# A nanobody against an XRE family regulator

The starting design was a nanobody modelled against an XRE family transcriptional regulator from Eubacteriales, possibly a single domain of that protein. All structures and outcomes here were computed, so every statement about binding is a prediction and not a measurement.

Target sequence: MSLSIELAIKKYLADRGIRQSFVSEKCGFTKQKMYAITSGKQKVTADEYGLICEAVGVPYDYFYNAVSDNNVL

Starting nanobody: EVQLQESGGGLVQAGGSLRLSCAASGSSISDYTVGWYRQAPGKQREVVAVITTGGKTLYVDSVKGRFTISRDNAKNTVYLQMNSLKPEDTAVYYCNVRSSTYRGSEEWGKGTLVTVSS

Folding the sequences together gives this model.
């Protein structure tokens, strides 16, 4: 129903065939942390969000703009 | 380079209201995503509210319905209206600007203390 920041990141990676391991390596995350974020088990922090945007090469407000109804972080 | 100055923090009783301001100088913030963050003692700094360059607002669940982020580009200032304050809102509040491009800069304010007493 609502697209969260974490699910928007997951969808972006899946749609473009970007491996989560590629993103975790560029961000300095463990694979476990990256999976927890993209599976919705862990909220992305503001610092982690910025690192993910840099890793995939999108503007900093890209995933904020992808959030649907309720506008919840 | 953007420079940020927060103001409006202080001591307030639970149920009260405060309005935080973040005045920017050096350049216009109209092309920046602006956020308010807070850090309670012993905790990591957490996002509270974000307003995008297009004016979309987002809030963490714990403050949604109580806090309102807004911007006034003519005054180069961003606000956080905080209503129905609770002791758990006690923290140092920081404003942050991030360029909307992935190569843009990020700047933080010095922070303003909000203390909510029962």
């Amino acid at each position: 129903m609502s697209l969260s920041i974490e699910l928007a990141i997951k969808k972006y990676l899946a749609d473009r065939g970007i491996r989560q391991s590629f993103v975790s390596e560029k961000c300095g995350f463990t694979k476990q942390k990256m999976y927890a974020i993209t599976s919705g088990k862990q909220k992305v922090t503001a610092d982690e969000y910025g690192l993910i945007c840099e890793a995939v090469g999108v503007p900093y407000d890209y995933f904020y703009n992808a959030v649907s109804d309720n506008n919840v972080l | 380079e953007v420079q940020l100055q927060e103001s409006g923090g202080g001591l307030v009783q639970a149920g009260g209201s405060l309005r935080l301001s973040c005045a920017a100088s050096g350049s216009s913030i109209s092309d920046y995503t602006v956020g308010w963050y807070r850090q309670a003692p012993g905790k990591q700094r957490e996002v509270v509210a974000v307003i995008t360059t297009g004016g979309k607002t987002l809030y963490v669940d714990s403050v949604k319905g109580r806090f309102t982020i807004s911007r006034d580009n003519a005054k180069n200032t961003v606000y956080l209206q905080m209503n129905s304050l609770k002791p758990e809102d006690t923290a140092v509040y920081y404003c942050n600007v991030r360029s909307s491009t992935y190569r843009g800069s990020e700047e933080w304010g010095k922070g303003t203390l909000v203390t909510v007493s029962s």

Residues are numbered sequentially along each chain, not by an antibody scheme. The binder sat against the target's C-terminal region. Its Thr33, Val50 and Leu58 gathered around the target's helical Tyr64, while CDR2 and neighbouring framework residues held the tail running out to Leu73. CDR3 met the target's Tyr60. Each round applied swaps to the incumbent, the best design so far.

## 1. Leu58Gln + Tyr102Gln

The binder's Leu58, in CDR2, packed against target Tyr64, Val67, Asn71 and Leu73, while Tyr102, in CDR3, grazed target Glu54 and Tyr60. The predicted affinity conferred by the pair trailed that of the incumbent. No reliable pose emerged. A polar amide probably suited leucine's largely greasy surroundings poorly, though neither swap was tested alone.

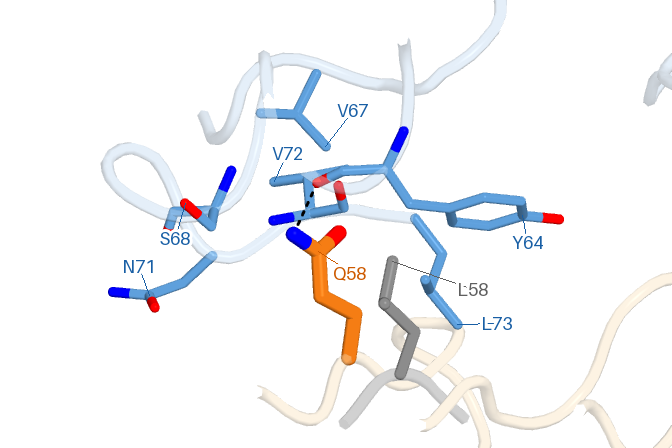
Leu58Gln near target Tyr64, Val67 and Leu73, with the old side chain gray, the new one orange and target residues blue. These views use one predicted model apiece and draw its polar contacts as dashes; only those that persist from model to model count as bonds in the text.

## 2. Lys56Ser + Gly104Asn

In CDR2, Lys56 lay against target Asn65 and Val67 and hydrogen-bonded to their backbone; CDR3's Gly104 had no lasting contact. In comparison to the incumbent, this binder showed a loss of predicted affinity. Its placement was uncertain. Serine may have been too short to reach that backbone, or replacing glycine may have strained CDR3.

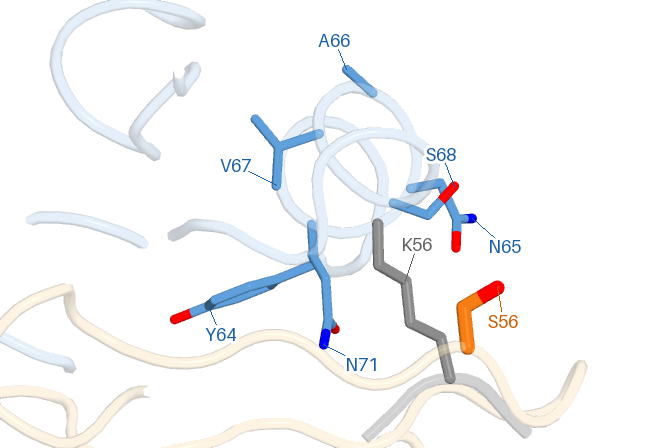
Lys56Ser near target Asn65 and Val67.

## 3. Thr52Trp + Thr57Lys

Both threonines belonged to CDR2: Thr52 rested on target Asp61 and Asn65, and Thr57 brushed target Asn71. The swaps were predicted to destabilize the complex. The model settled on no clear arrangement, so crowding by the large indole was only one possible cause.

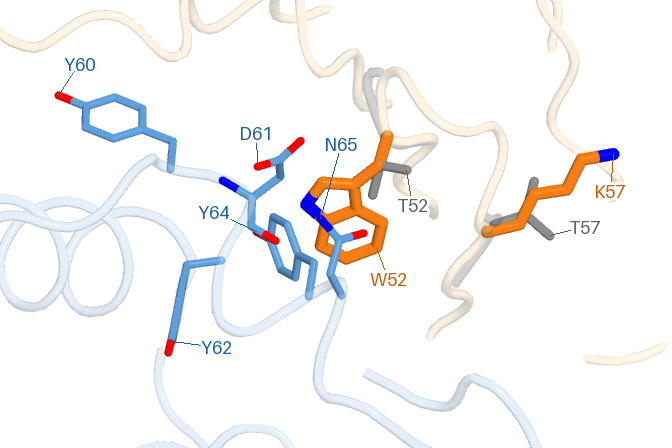
Thr52Trp + Thr57Lys, laid onto the earlier pose, near target Asp61, Tyr64 and Asn65.

## 4. Thr52Ser + Tyr59Leu

Thr52 again started against target Asp61 and Asn65, while CDR2's Tyr59 formed backbone-to-backbone hydrogen bonds with target Asn71 and Leu73. With these swaps, predicted affinity fell. No pose was dependable. Serine removed a methyl group available for packing, and losing the tyrosine ring may have unsettled the segment that paired with the tail.

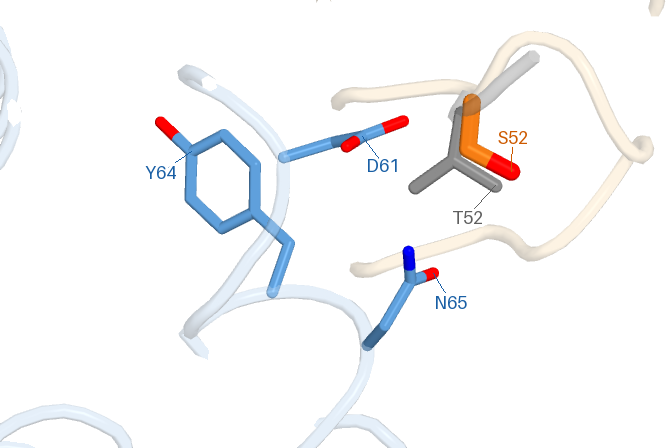
Thr52Ser, laid onto the earlier pose, near target Asp61 and Asn65.

## 5. Leu58Phe

This swap enlarged the binder residue nestled among target Tyr64, Val67, Asn71 and Leu73. The computed affinity it conferred was below the incumbent's, and the binder could not be placed with confidence. Since phenylalanine is also hydrophobic, the site apparently depended on leucine's size and branched shape as well as its greasiness.

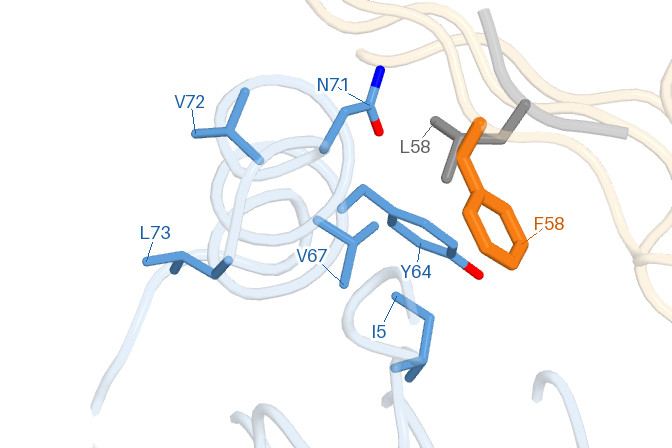
Leu58Phe among target Tyr64, Val67, Asn71 and Leu73.

## 6. Ser100Phe

The backbone of CDR3's Ser100 hydrogen-bonded to that of target Tyr60. Compared with the incumbent, the binder carrying phenylalanine lost predicted affinity. It had no convincing pose. So close an approach between main chains may have left little room for a ring.

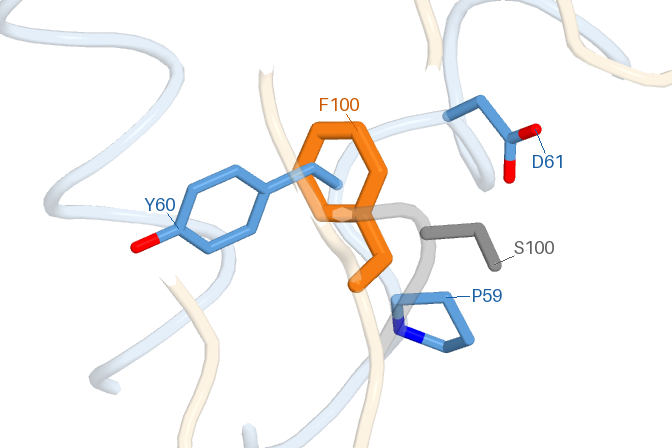
Ser100Phe, laid onto the earlier pose, near target Pro59, Tyr60 and Asp61.

## 7. Thr52Leu + Lys56Arg

The binder's Thr52 touched target Asp61 and Asn65, and its Lys56 bonded to the backbone of target Asn65 and Val67. The swaps were predicted to stabilize the complex greatly, and this design became the incumbent.

Leu52 now packed on target Tyr64 and Asn65. Arg56 kept the bond to the target's Val67 backbone and added one to Asn71. Elsewhere, binder Tyr37 gained a hydrogen bond to target Tyr64, Gln44 met target Thr45, and Thr33 shifted from target Tyr64 to Asp61. Binder Thr53 and Ser100 lost their bonds to target Asp61 and Tyr60, respectively. Leucine plausibly covered the aromatic ring while arginine's several donors secured the tail, but their contributions were not separated.

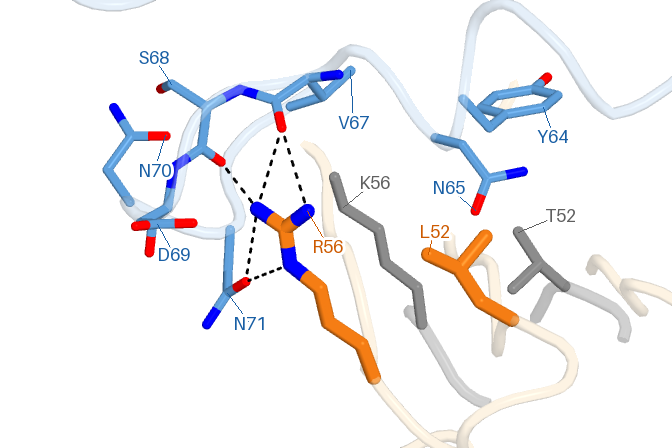
Thr52Leu + Lys56Arg near target Tyr64, Asn65, Val67 and Asn71.

## 8. Leu52Phe + Ser99Asn

The incumbent's Leu52 lay on target Tyr64 and Asn65, and CDR3's Ser99 shared a backbone hydrogen bond with target Tyr60. With these swaps, predicted affinity fell sharply. No trustworthy pose remained. Either larger side chain could have disturbed a close fit.

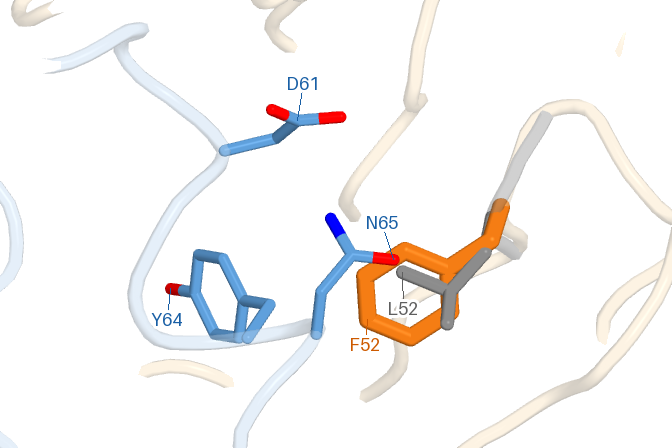
Leu52Phe, laid onto the earlier pose, near target Asp61, Tyr64 and Asn65.

## 9. Arg56Tyr + Ser99Lys

Binder Arg56 bonded to target Asn71 and the Val67 backbone, while Ser99 paired with the backbone of target Tyr60. The modelled affinity conferred by the swaps trailed the incumbent's. The binder adopted a different pose, with Tyr56 against target Ile5, Lys43 and Tyr64, and Lys99 without steady contact. Removing polar anchors at both sites may have allowed the move.

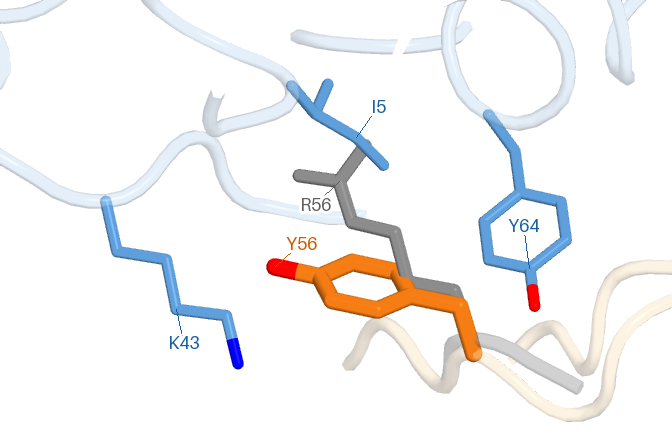
Arg56Tyr near target Ile5, Lys43 and Tyr64, with the old binder laid onto the new pose.

## 10. Gly104Met + Ser105Trp

Both CDR3 residues only skimmed target Tyr60. Relative to the incumbent, the variant showed a loss of predicted affinity. Met104 packed on target Glu54, Gly57, Val58 and Tyr60, but Trp105 remained peripheral. Binder Arg98 gained a bond to target Tyr64 and left Asp61, while Tyr102 left target Val58. The added packing apparently did not repay the disturbance to the loop.

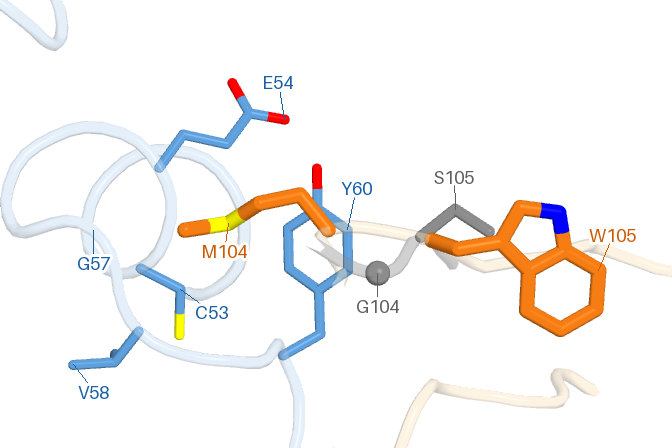
Gly104Met + Ser105Trp near target Glu54, Gly57, Val58 and Tyr60.

## 11. Ser105Trp

Here only the binder's Ser105, at the fringe of target Tyr60, was replaced. The swap was predicted to destabilize the complex. Tryptophan made little more contact than serine had, and binder Tyr102 lost its packing on target Val58 and Pro59. In this setting, the bulk seemed to bring nothing in return.

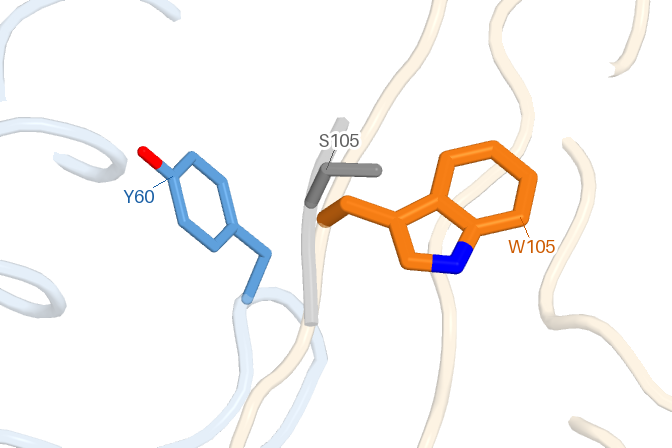
Ser105Trp beside target Tyr60.

## 12. Arg56Val + Ser100Lys

Arg56 held the target's tail at Val67 and Asn71, and Ser100 lightly touched target Pro59 and Asp61. With the two swaps, computed affinity dropped steeply. The model found no credible pose. Valine could not supply arginine's side-chain hydrogen bonds, and lysine may have been too long at position 100, despite the nearby acid.

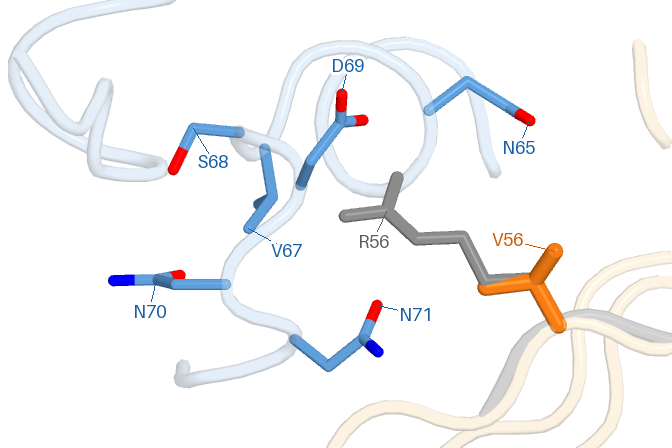
Arg56Val, laid onto the earlier pose, near target Val67, Ser68 and Asn71.

## 13. Arg98Met

CDR3's Arg98 packed on target Tyr49, Tyr60, Asp61 and Tyr64. The predicted affinity conferred by methionine exceeded that of the incumbent, and the swap was carried forward.

Met98 retained all those partners except Tyr49, while binder Tyr102 lost contact with target Val58 and Pro59. Arginine had been packing without forming a salt bridge, so methionine probably filled this aromatic site without the cost of burying a charge.

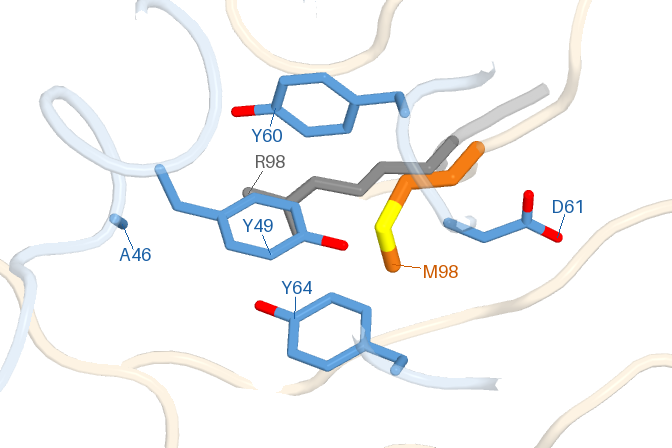
Arg98Met among target Tyr49, Tyr60, Asp61 and Tyr64.

## 14. Ser105Trp + Glu106Val

In CDR3, Ser105 grazed target Tyr60 and Glu106 had no steady partner. In comparison to the incumbent, this binder showed a gain in predicted affinity, and both swaps were kept.

Val106 packed on target Tyr60, whereas Trp105 still hardly reached it. Exchanging an acid for a hydrophobic group beside that ring was the likelier benefit, since tryptophan alone had hurt in round 11. That test preceded Met98, however, and valine was never tried alone.

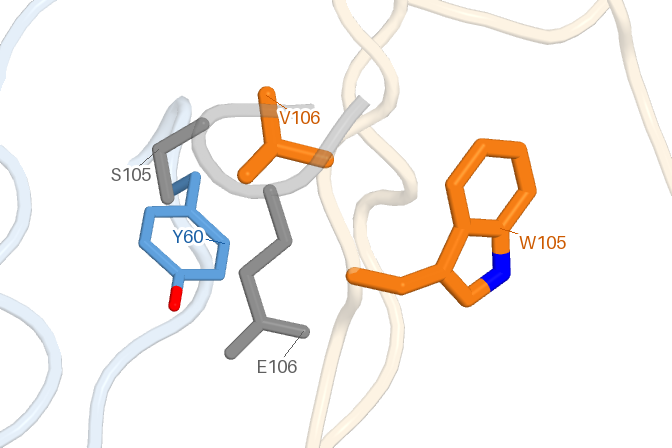
Ser105Trp + Glu106Val beside target Tyr60, with the old binder laid onto the new pose.

## 15. Leu52Phe + Thr53Arg

In CDR2, Leu52 covered target Tyr64 and Asn65, while Thr53 no longer had a steady contact. The pair was predicted to destabilize the complex. Phe52 kept leucine's partners and Arg53 found none, but binder Arg56 lost both its bond and its packing with target Asn71. The larger ring may have shifted the loop relative to the tail.

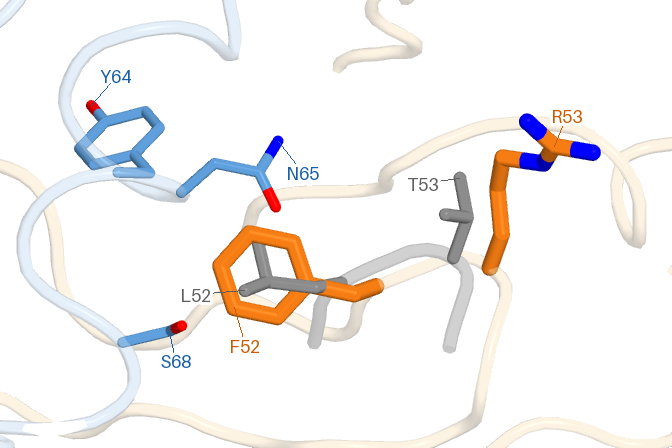
Leu52Phe + Thr53Arg near target Tyr64, Asn65 and Ser68.

## 16. Arg56Lys + Ser99Thr

Binder Arg56 now bonded to target Asn71 and the backbone of Val67 and Ser68; Ser99 brushed target Pro59, Tyr60 and Asp61. With these swaps, predicted affinity stayed about where it was, and the incumbent stood.

Lys56 formed a salt bridge with target Asp69, and Thr99 remained marginal. Binder Leu58 traded target Val67 for Ser68, and Tyr102 regained target Val58 and Pro59. Binder Tyr59 and Lys64 lost their bonds to the backbone of target Asn71 and Asn70, respectively. Gains and losses seemingly balanced, suggesting that the tail could accommodate either long cation.

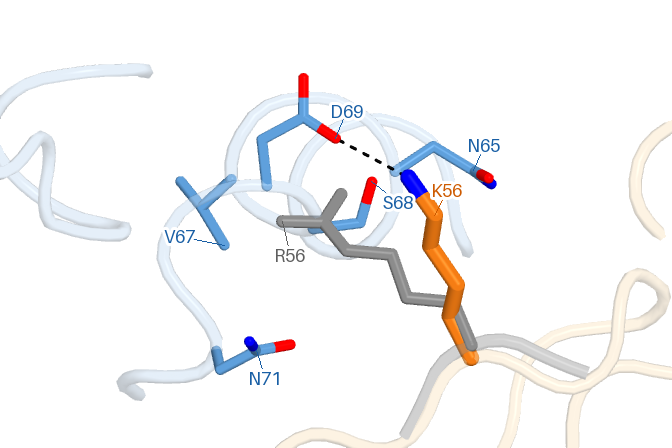
Arg56Lys near target Val67, Ser68, Asp69 and Asn71.

## 17. Leu52Tyr + Tyr59Met

The binder's Leu52 packed on target Tyr64 and Asn65, and its Tyr59 paired with the backbone of target Asn71 and Leu73. The predicted affinity conferred by the swaps fell far short of the incumbent's.

Tyr52 packed on target Tyr64, Asn65 and Ser68 and bonded to the backbone of the first two, while binder Trp108 reached target Ala46. However, Met59 made no steady contact, and binder Arg56 lost its bond to target Val67 and its packing on Asn71. The loosened grip on the tail probably outweighed the new contacts.

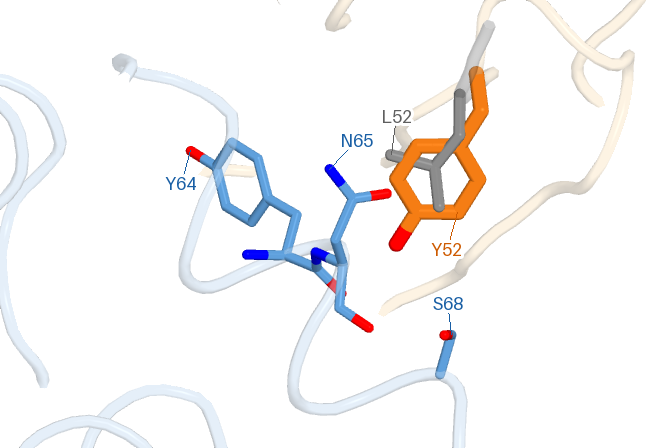
Leu52Tyr near target Tyr64, Asn65 and Ser68.

## What the target wants from a binder

The best design came from round 14 and carried Thr52Leu + Lys56Arg + Arg98Met + Ser105Trp + Glu106Val. Its predicted binding was far stronger than the start's, with a confidently modelled interface.

Final nanobody: EVQLQESGGGLVQAGGSLRLSCAASGSSISDYTVGWYRQAPGKQREVVAVILTGGRTLYVDSVKGRFTISRDNAKNTVYLQMNSLKPEDTAVYYCNVMSSTYRGWVEWGKGTLVTVSS

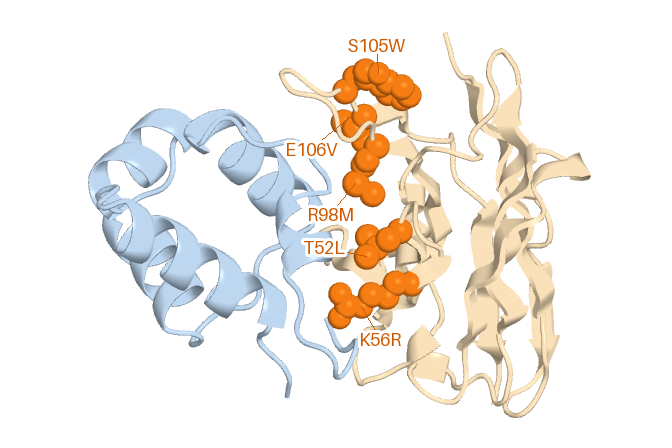
The final complex, with the target pale blue, the binder pale orange and the changed side chains as orange spheres.

The predictions favored flexible or branched hydrophobic side chains around the target's two central tyrosines. Binder Val47, Val50, Leu52, Leu58 and Met98 surrounded target Tyr64, with Tyr37 supplying a hydrogen bond, while Met98 and Val106 covered target Tyr60. Along the target's tail, they favored a long cation at binder position 56 and backbone pairing through Tyr59. At the edges, binder Thr33 and Ser100 bonded to target Asp61, and framework Arg45 formed a salt bridge with target Asp47.

The predictions disfavored aromatic rings at binder position 52, glutamine or phenylalanine at 58, uncharged residues at 56, replacement of Tyr59, and large side chains at 99 or 100. Most of these warnings came from paired swaps and remained tentative. Extra contacts did not reliably help, particularly when the hold on the target's tail was loosened in exchange.